Designing a minibinder against phosphohistidine phosphatase from Roseibium

Our target is phosphohistidine phosphatase from Roseibium, possibly a single domain of it, and our binder is a 75-residue minibinder. Here are the two sequences.

Target sequence: MLELMLLRHAKSDWNDASLKDTDRPLNSRGRSSARIMAAYLHSHSLHPDLILCSSAQRTRETLSRLTNVFQHDFDIVIRKELYDQHMNGSYTSFIRAEGGAAKRVMVLAHNPATEETASELFGTGDEALQTELQTKFPTAALAVFEFPIDTWKHLQPGTGTLTRFVKPRDLLAEPDAEGHD

Starting binder sequence: MSINIKVLVDLFKGRLSTKPNVRVETDNPEIYRVIDELAEAEEEGDEEREEELRKKLNELIQENDVRLRIKRLKQ

This is the structural model for those sequences.
Amino acid sequence: MLELMLLRHAKSDWNDASLKDTDRPLNSRGRSSARIMAAYLHSHSLHPDLILCSSAQRTRETLSRLTNVFQHDFDIVIRKELYDQHMNGSYTSFIRAEGGAAKRVMVLAHNPATEETASELFGTGDEALQTELQTKFPTAALAVFEFPIDTWKHLQPGTGTLTRFVKPRDLLAEPDAEGHD
Amino acid sequence: MSINIKVLVDLFKGRLSTKPNVRVETDNPEIYRVIDELAEAEEEGDEEREEELRKKLNELIQENDVRLRIKRLKQ
């Protein structure tokens, strides 16, 4: 059983028009969302063994804030192709090629390829989670899939069990407004 | 090659763990050279050279595959 974590980078800053797109940093909301997601990963022991990260500034900044909470050894692979190809289909072939035997792989990258990967790999899951996933994959959202395989080179479309779909909004520190009924 | 994580954290404009040891693996030896030069510039307090080297390192990382192995240091 292998696990895939699909994470879209946190919200980026558009205020400096002189920057190349690859150089755009996170904005303050994106930095806050990354911290919220880092706390979620920590509290649920969702620590990846391998992180496949786009070379863009915004994915690397998201990565840095998440990895502050990890307690064990892991690898990070930074690939320009995850940035260059995000409009050219899913990331499934990258995961198949790069995942090896890692038990838990995170892909930290961009839409539409991130949401296309989730759609392509989805086989089954909680109906509510599936509906949320099909609606939108926002910045800093996390989808977690399980696959009945021993190596990522055997990854097949339609075989993933969606076990989690989490957005920073779901985790904001206003539980009294949602939990008082 | 093993390097101090603070050099890479500054490059990412964020923080990895305050205690990890980071091993950098790449096919481009210029990345290793720039990391070493950046460490020297930081030690000397040469802020202008630091900025030039950070820009160069960012370009190299964006154009080359880089693997970082994050290992826990013994306390």

The structures and outcomes discussed here are all computed; they are plausible, but no experiment has checked them.

Now the site. Its center is a target strand, Phe74 to Arg79, with greasy residues such as Ile76 and Ile78 and charged ones at Asp75 and Arg79. Beside it lie helical residues, including Arg60, Leu63, Ser64 and Thr67, and a loop containing Asp73. In the starting model, binder strand 2 pairs with the target strand through backbone hydrogen bonds: Val66 with Ile78, Leu68 with Ile76, and Ile70 with Phe74. Binder helices 1 and 3 cover the neighboring surface.

Each candidate is built on the current lead, which changes only when a candidate outperforms it.

1. The first candidate carries Q62M on binder helix 3. It performs on par with the starting design in silico, so the lead stays. Gln62 hydrogen-bonds to target Asp23; Met62 gives that up and rests against Ser55, Arg60 and Ile78 instead. A plausible reading is that greasy contact offsets the lost polar one, although a few contacts elsewhere also fade.

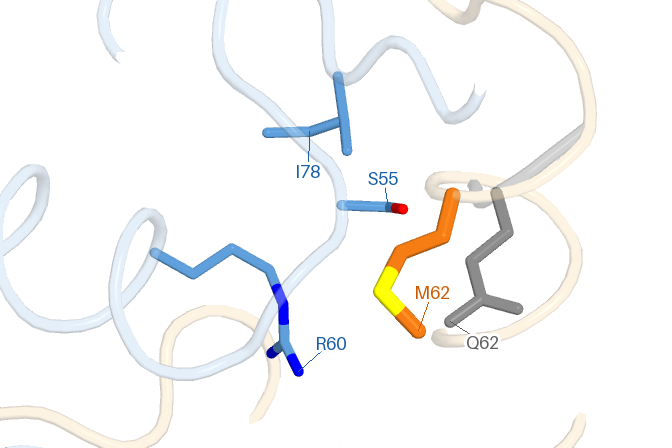
Q62M on the binder, with the old side chain gray, the new one orange, and target residues Ser55, Arg60 and Ile78 blue. Each close-up shows one of several predicted models, with close polar atoms joined by dashes; a bond that most other predictions lack is treated as absent in the text.

2. Next come two replacements on helix 1, V9S + D10Q. The pair outperforms the lead in silico and becomes the current lead. Neither original residue holds a steady target contact; Ser9 makes none either, and Gln10 only grazes Arg60. Elsewhere, binder Lys13 now lies against Arg60, and Lys71 forms a salt bridge with Asp73. The direct contacts explain little, and we cannot say which replacement helps.

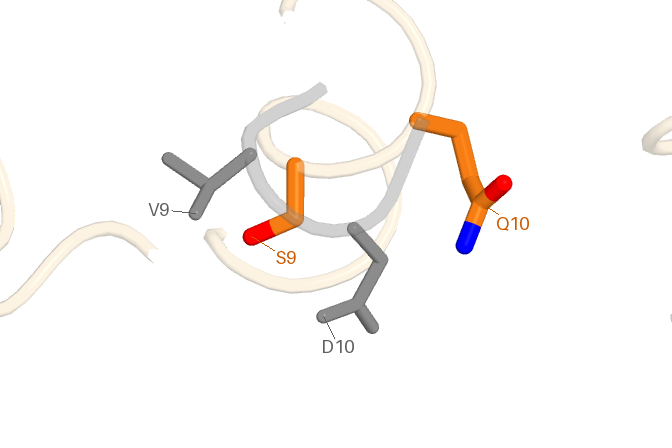
V9S and D10Q on binder helix 1, with no target residue close enough to be drawn.

3. On strand 2, the candidate is I70V. In silico it neither outperforms nor underperforms the lead, which is kept. Ile70 pairs with Phe74 through the backbone and packs against Phe74 and Ile76. Val70 keeps the pairing and the Phe74 contact but loses Ile76, as might be expected of a smaller side chain. Here, that loss carries no clear predicted cost.

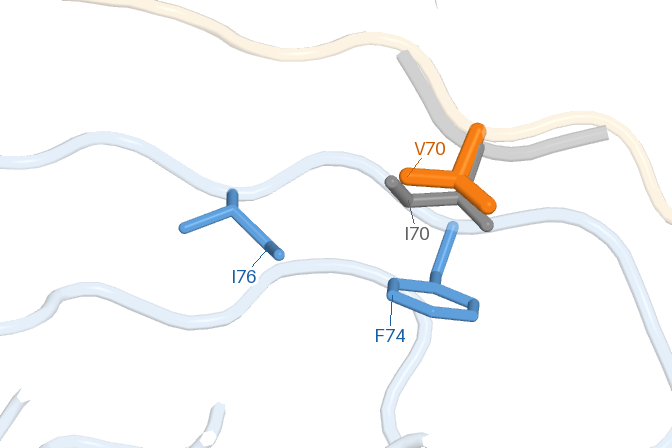
I70V on binder strand 2, with target residues Phe74 and Ile76.

4. The same kind of trimming moves to helix 3 with I61V. Again the result is a tie in silico, and the lead is unchanged. Ile61 touches Arg60 and Ile78, while Val61 holds on to Ile78 alone. The greasy contact survives the smaller side chain, which may be why so little changes.

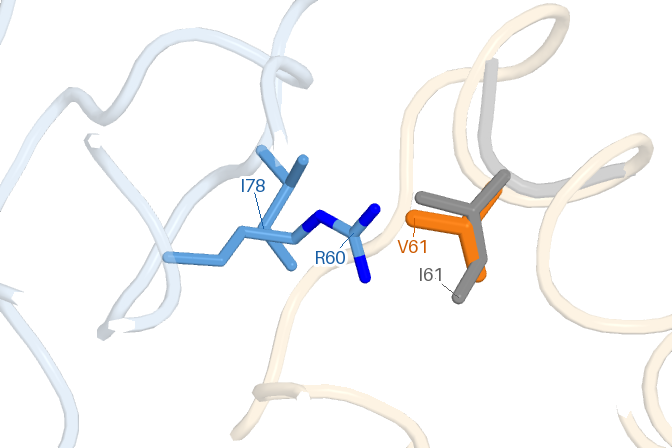
I61V on binder helix 3, with target residues Arg60 and Ile78.

5. This candidate pairs a helix 1 replacement with one on strand 2: F12W + R67Y. It underperforms by a wide margin in silico and is dropped. Phe12 sits against Leu63, Ser64, Thr67 and Ile76; Trp12 keeps the first two but trades the others for Arg60 and Ile78. Arg67 has a salt bridge with Asp75, which Tyr67 replaces with a hydrogen bond. Losing a positive charge beside an acid may hurt, but the two replacements are not separated.

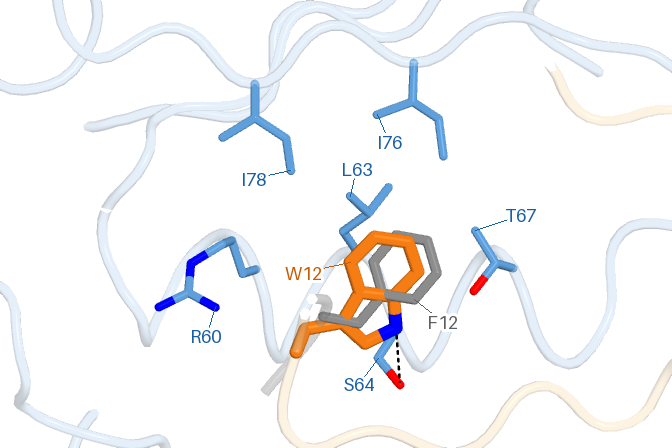
F12W on binder helix 1, with target residues Arg60, Leu63, Ser64, Thr67, Ile76 and Ile78.

6. Two neighbors change together in F12K + K13Q, at the end of helix 1 and the start of the loop. The candidate underperforms in silico, and the lead stands. Lys12 loses every steady contact that Phe12 had, and Gln13 keeps Gln57 but not Arg60. A charged side chain is probably a poor substitute for a greasy one against Leu63 and Ile76, though Gln13 may share the blame.

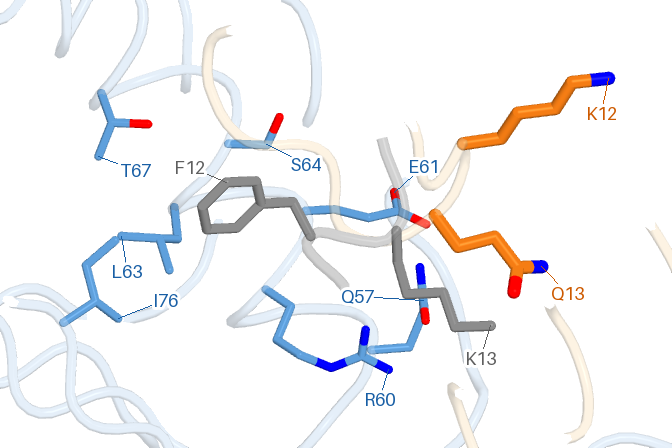
F12K and K13Q on the binder, with target residues Gln57, Arg60, Glu61, Leu63, Ser64, Thr67 and Ile76.

7. Now a loop position, T18P. The candidate matches the lead in silico and is not carried forward. Thr18 has no steady target contact, and Pro18 merely brushes Asn68. The backbone of binder Gln10 picks up a hydrogen bond to Arg60. With so little at stake at position 18 itself, a neutral result is unsurprising.

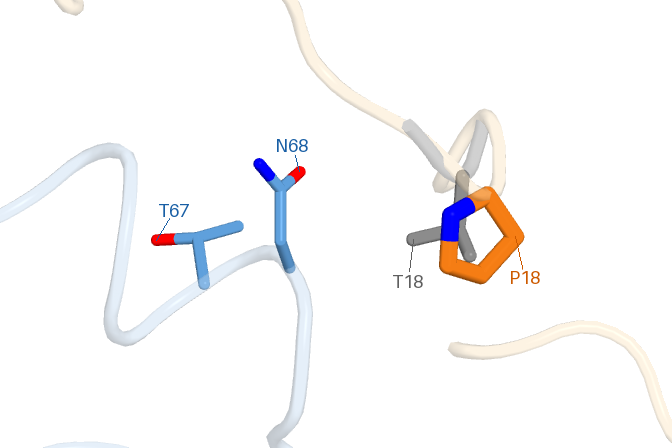
T18P in the binder loop, with target residues Thr67 and Asn68.

8. Two residues along, the candidate is P20H. It too is level with the lead in silico, so nothing is adopted. Pro20 makes no steady contact, whereas His20 lightly touches Phe70, His72 and Phe74. Against that, the backbones of binder Arg15 and Ser17 lose their hydrogen bonds to Asn68, and Lys13 leaves Arg60. The modelled gains and losses may simply cancel.

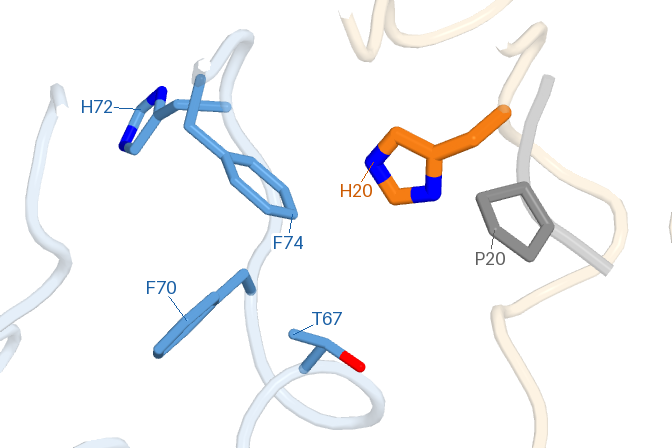
P20H in the binder loop, with target residues Thr67, Phe70, His72 and Phe74.

9. Back on strand 2, adjacent residues change in R67H + L68K. This candidate underperforms severely in silico, and the lead remains. In the lead, Arg67 bridges to Asp75 and lies on Val77, while Leu68 pairs with Ile76 and packs on it. For the variant, the model cannot settle on a trustworthy placement, so its new contacts cannot be read. Putting a charge where Leu68 meets Ile76 is a likely problem, but the trial does not isolate it.

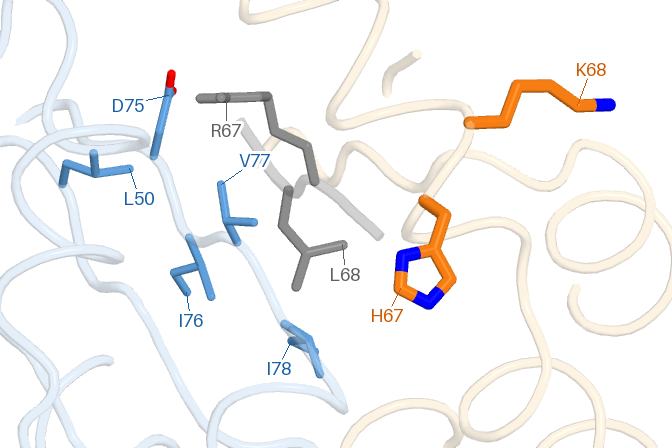
R67H and L68K on binder strand 2, laid onto the earlier design's pose, with target residues Leu50, Asp75, Ile76, Val77 and Ile78.

10. A conservative swap on helix 3 follows: E63D. It underperforms in silico, and the lead is retained. Both acids only skim target Lys80, so the local picture hardly moves. What does disappear is the salt bridge between binder Lys71 and Asp73, some way off. Aspartate is shorter than glutamate, but the contacts do not show clearly why that should matter.

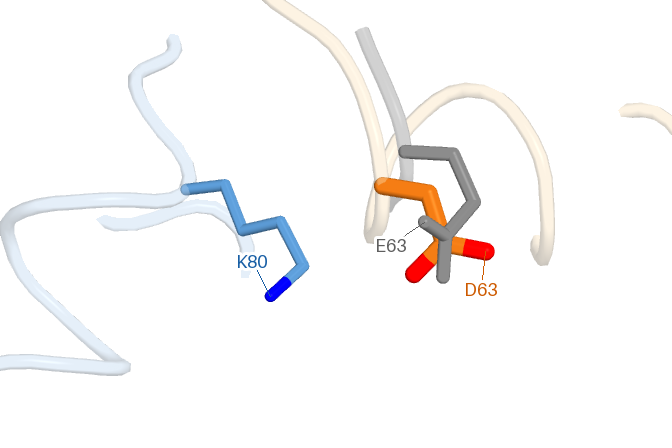
E63D on binder helix 3, with target residue Lys80.

11. Helix 3 and strand 2 change together in I61F + L68I. The candidate underperforms in silico and is set aside. Phe61 keeps Ile78 but not Arg60; Ile68 keeps its backbone pairing with Ile76 but loses the side-chain packing. Binder Ile70 also comes away from Ile76. Weaker greasy contact around Ile76 may contribute, with neither replacement singled out.

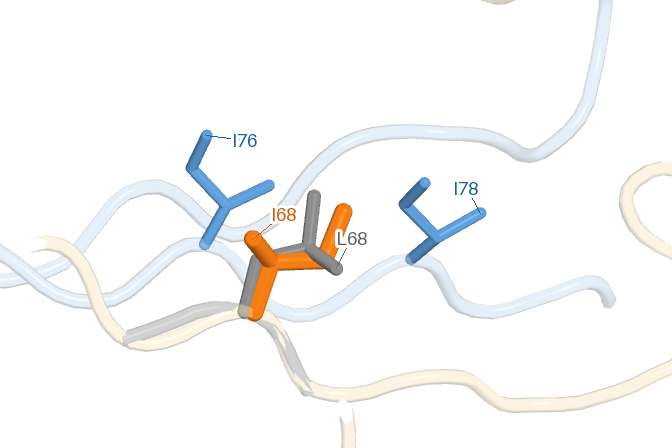
L68I on binder strand 2, with target residues Ile76 and Ile78.

12. Position 12 returns, this time as F12L alone. It outperforms the lead in silico and is carried forward as the current lead. Leu12 still packs against Leu63, Ser64 and Thr67, giving up only Ile76. Binder Ser17 gains a side-chain hydrogen bond to Asn68, while Arg72 loses two to the target backbone. Leucine is smaller than phenylalanine yet still greasy, which may suit this patch.

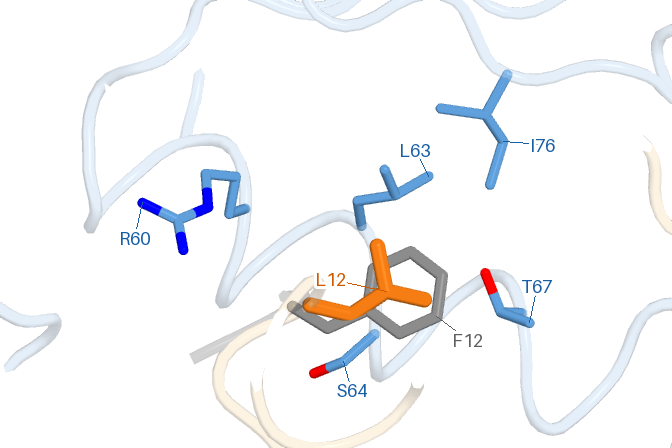
F12L on binder helix 1, with target residues Arg60, Leu63, Ser64, Thr67 and Ile76.

13. With Leu12 in place, I70V is tried again. This time it underperforms in silico, and the lead holds. Val70 once more keeps its pairing with Phe74 and loses Ile76. In addition, binder Leu12 and Leu16 come off Thr67, and Ser17 loses its side-chain bond to Asn68. The smaller side chain seems to cost more in this background than it did before.

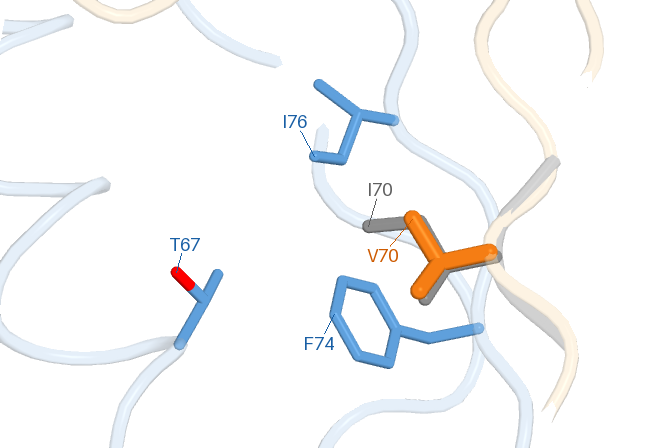
I70V on binder strand 2, with target residues Thr67, Phe74 and Ile76.

14. At the end of the same strand, the candidate is K71I. It underperforms in silico and goes no further. Lys71 packs against Asp73, and Ile71 scarcely reaches it. An uncharged, greasy side chain cannot offer the acid a positive partner, a reasonable explanation for the result. Contacts from Leu12, Lys13 and Leu16 thin out as well.

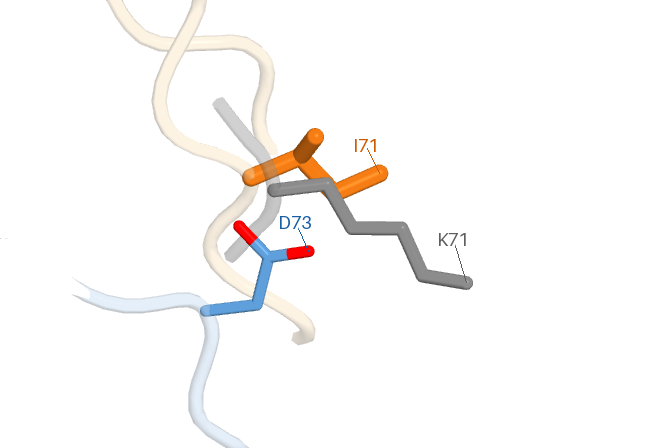
K71I on binder strand 2, with target residue Asp73.

15. K13G strips a side chain from the loop after helix 1. The candidate underperforms in silico, leaving the lead as it was. Lys13 packs against Gln57 and Arg60; Gly13 has only faint contact there and with Glu61 and Arg65. Binder Arg72 gains two hydrogen bonds to the target backbone, but these do not make up the difference. The missing side chain is the likeliest cause.

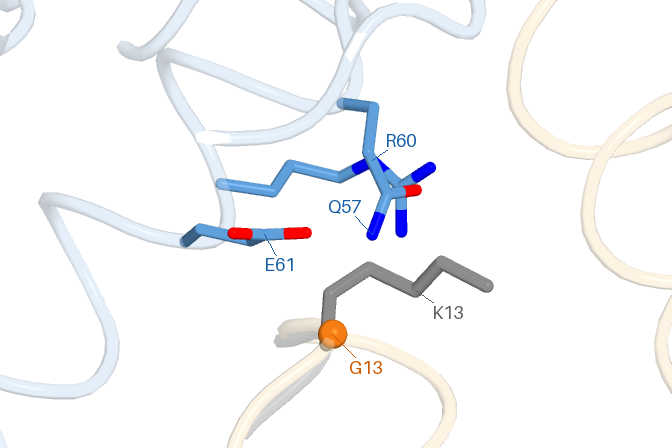
K13G in the binder loop, with target residues Gln57, Arg60 and Glu61.

16. Two separated positions change in I3K + S17T. The pair underperforms in silico, and the lead survives. Residue 3 has no steady target contact before or after. Thr17 reproduces both of Ser17's hydrogen bonds to Asn68, one from the backbone and one from the side chain. The contacts leave this result unexplained.

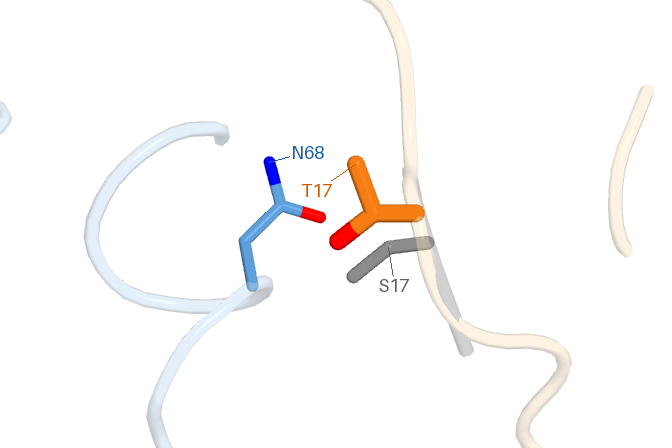
S17T in the binder loop, with target residue Asn68.

17. Finally, the two valine replacements are combined as I61V + I70V. Together they underperform in silico, so the lead is kept. Val61 retains both Arg60 and Ile78, but Val70 again loses Ile76. Leu12 and Leu16 leave Thr67, and Lys13 leaves Arg60. Reduced greasy bulk at position 70 is a plausible contributor, since I70V alone also underperforms in this background.

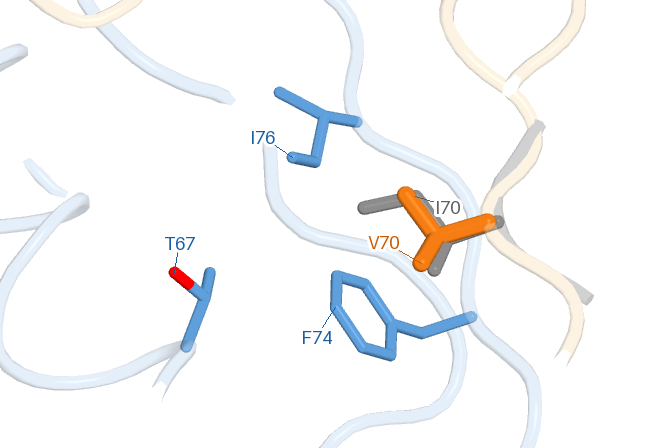
I70V on binder strand 2, with target residues Thr67, Phe74 and Ile76.

The overall best is therefore the starting design plus V9S, D10Q and F12L, and it outperforms that start by a wide margin in silico.

Final binder sequence: MSINIKVLSQLLKGRLSTKPNVRVETDNPEIYRVIDELAEAEEEGDEEREEELRKKLNELIQENDVRLRIKRLKQ

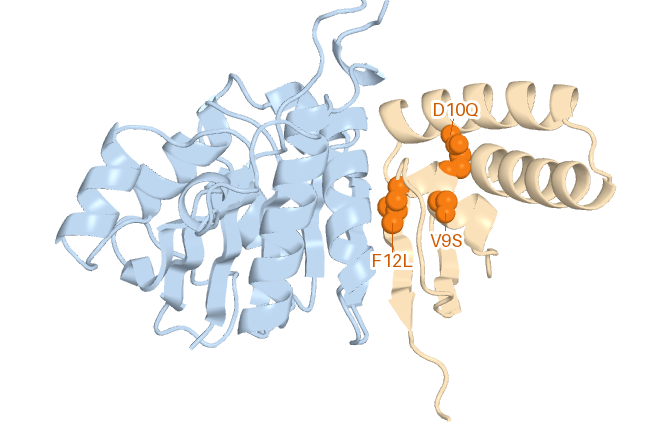
The whole final complex, with the target pale blue, the binder pale orange, and the side chains that differ from the start shown as orange spheres.

So what does this target want from a binder? The predictions favor a strand that pairs with Phe74 to Ile78 and carries alternating chemistry. Positions 68 and 70 face Ile76 and call for greasy side chains, with Leu68 and Ile70 the best tried. Valine at 70 is neutral at first but a liability once Leu12 is present. Positions 67, 69 and 71 sit near Asp75 and Asp73 and suit positive charge: losing it at 71 hurts, while the evidence at 67 comes only from paired replacements. Asp65 meets Arg79 with the opposite charge and is untested.

On helix 1, position 12 favors a medium-sized greasy residue against Leu63 and Thr67; leucine is preferred to phenylalanine, and lysine and tryptophan appear only in losing pairs. Lys13 should keep a real side chain against Gln57 and Arg60. On helix 3, position 61 needs a greasy residue over Ile78 and tolerates valine on its own, position 62 accepts either a polar or a greasy side chain, and glutamate is favored over aspartate at 63. Asn58, which hydrogen-bonds to Asp23 and Arg60, is never varied. Loop positions 18 and 20 look permissive. Above all, the predictions advise against placing charge on the greasy patches or removing positive charge beside the target's acids.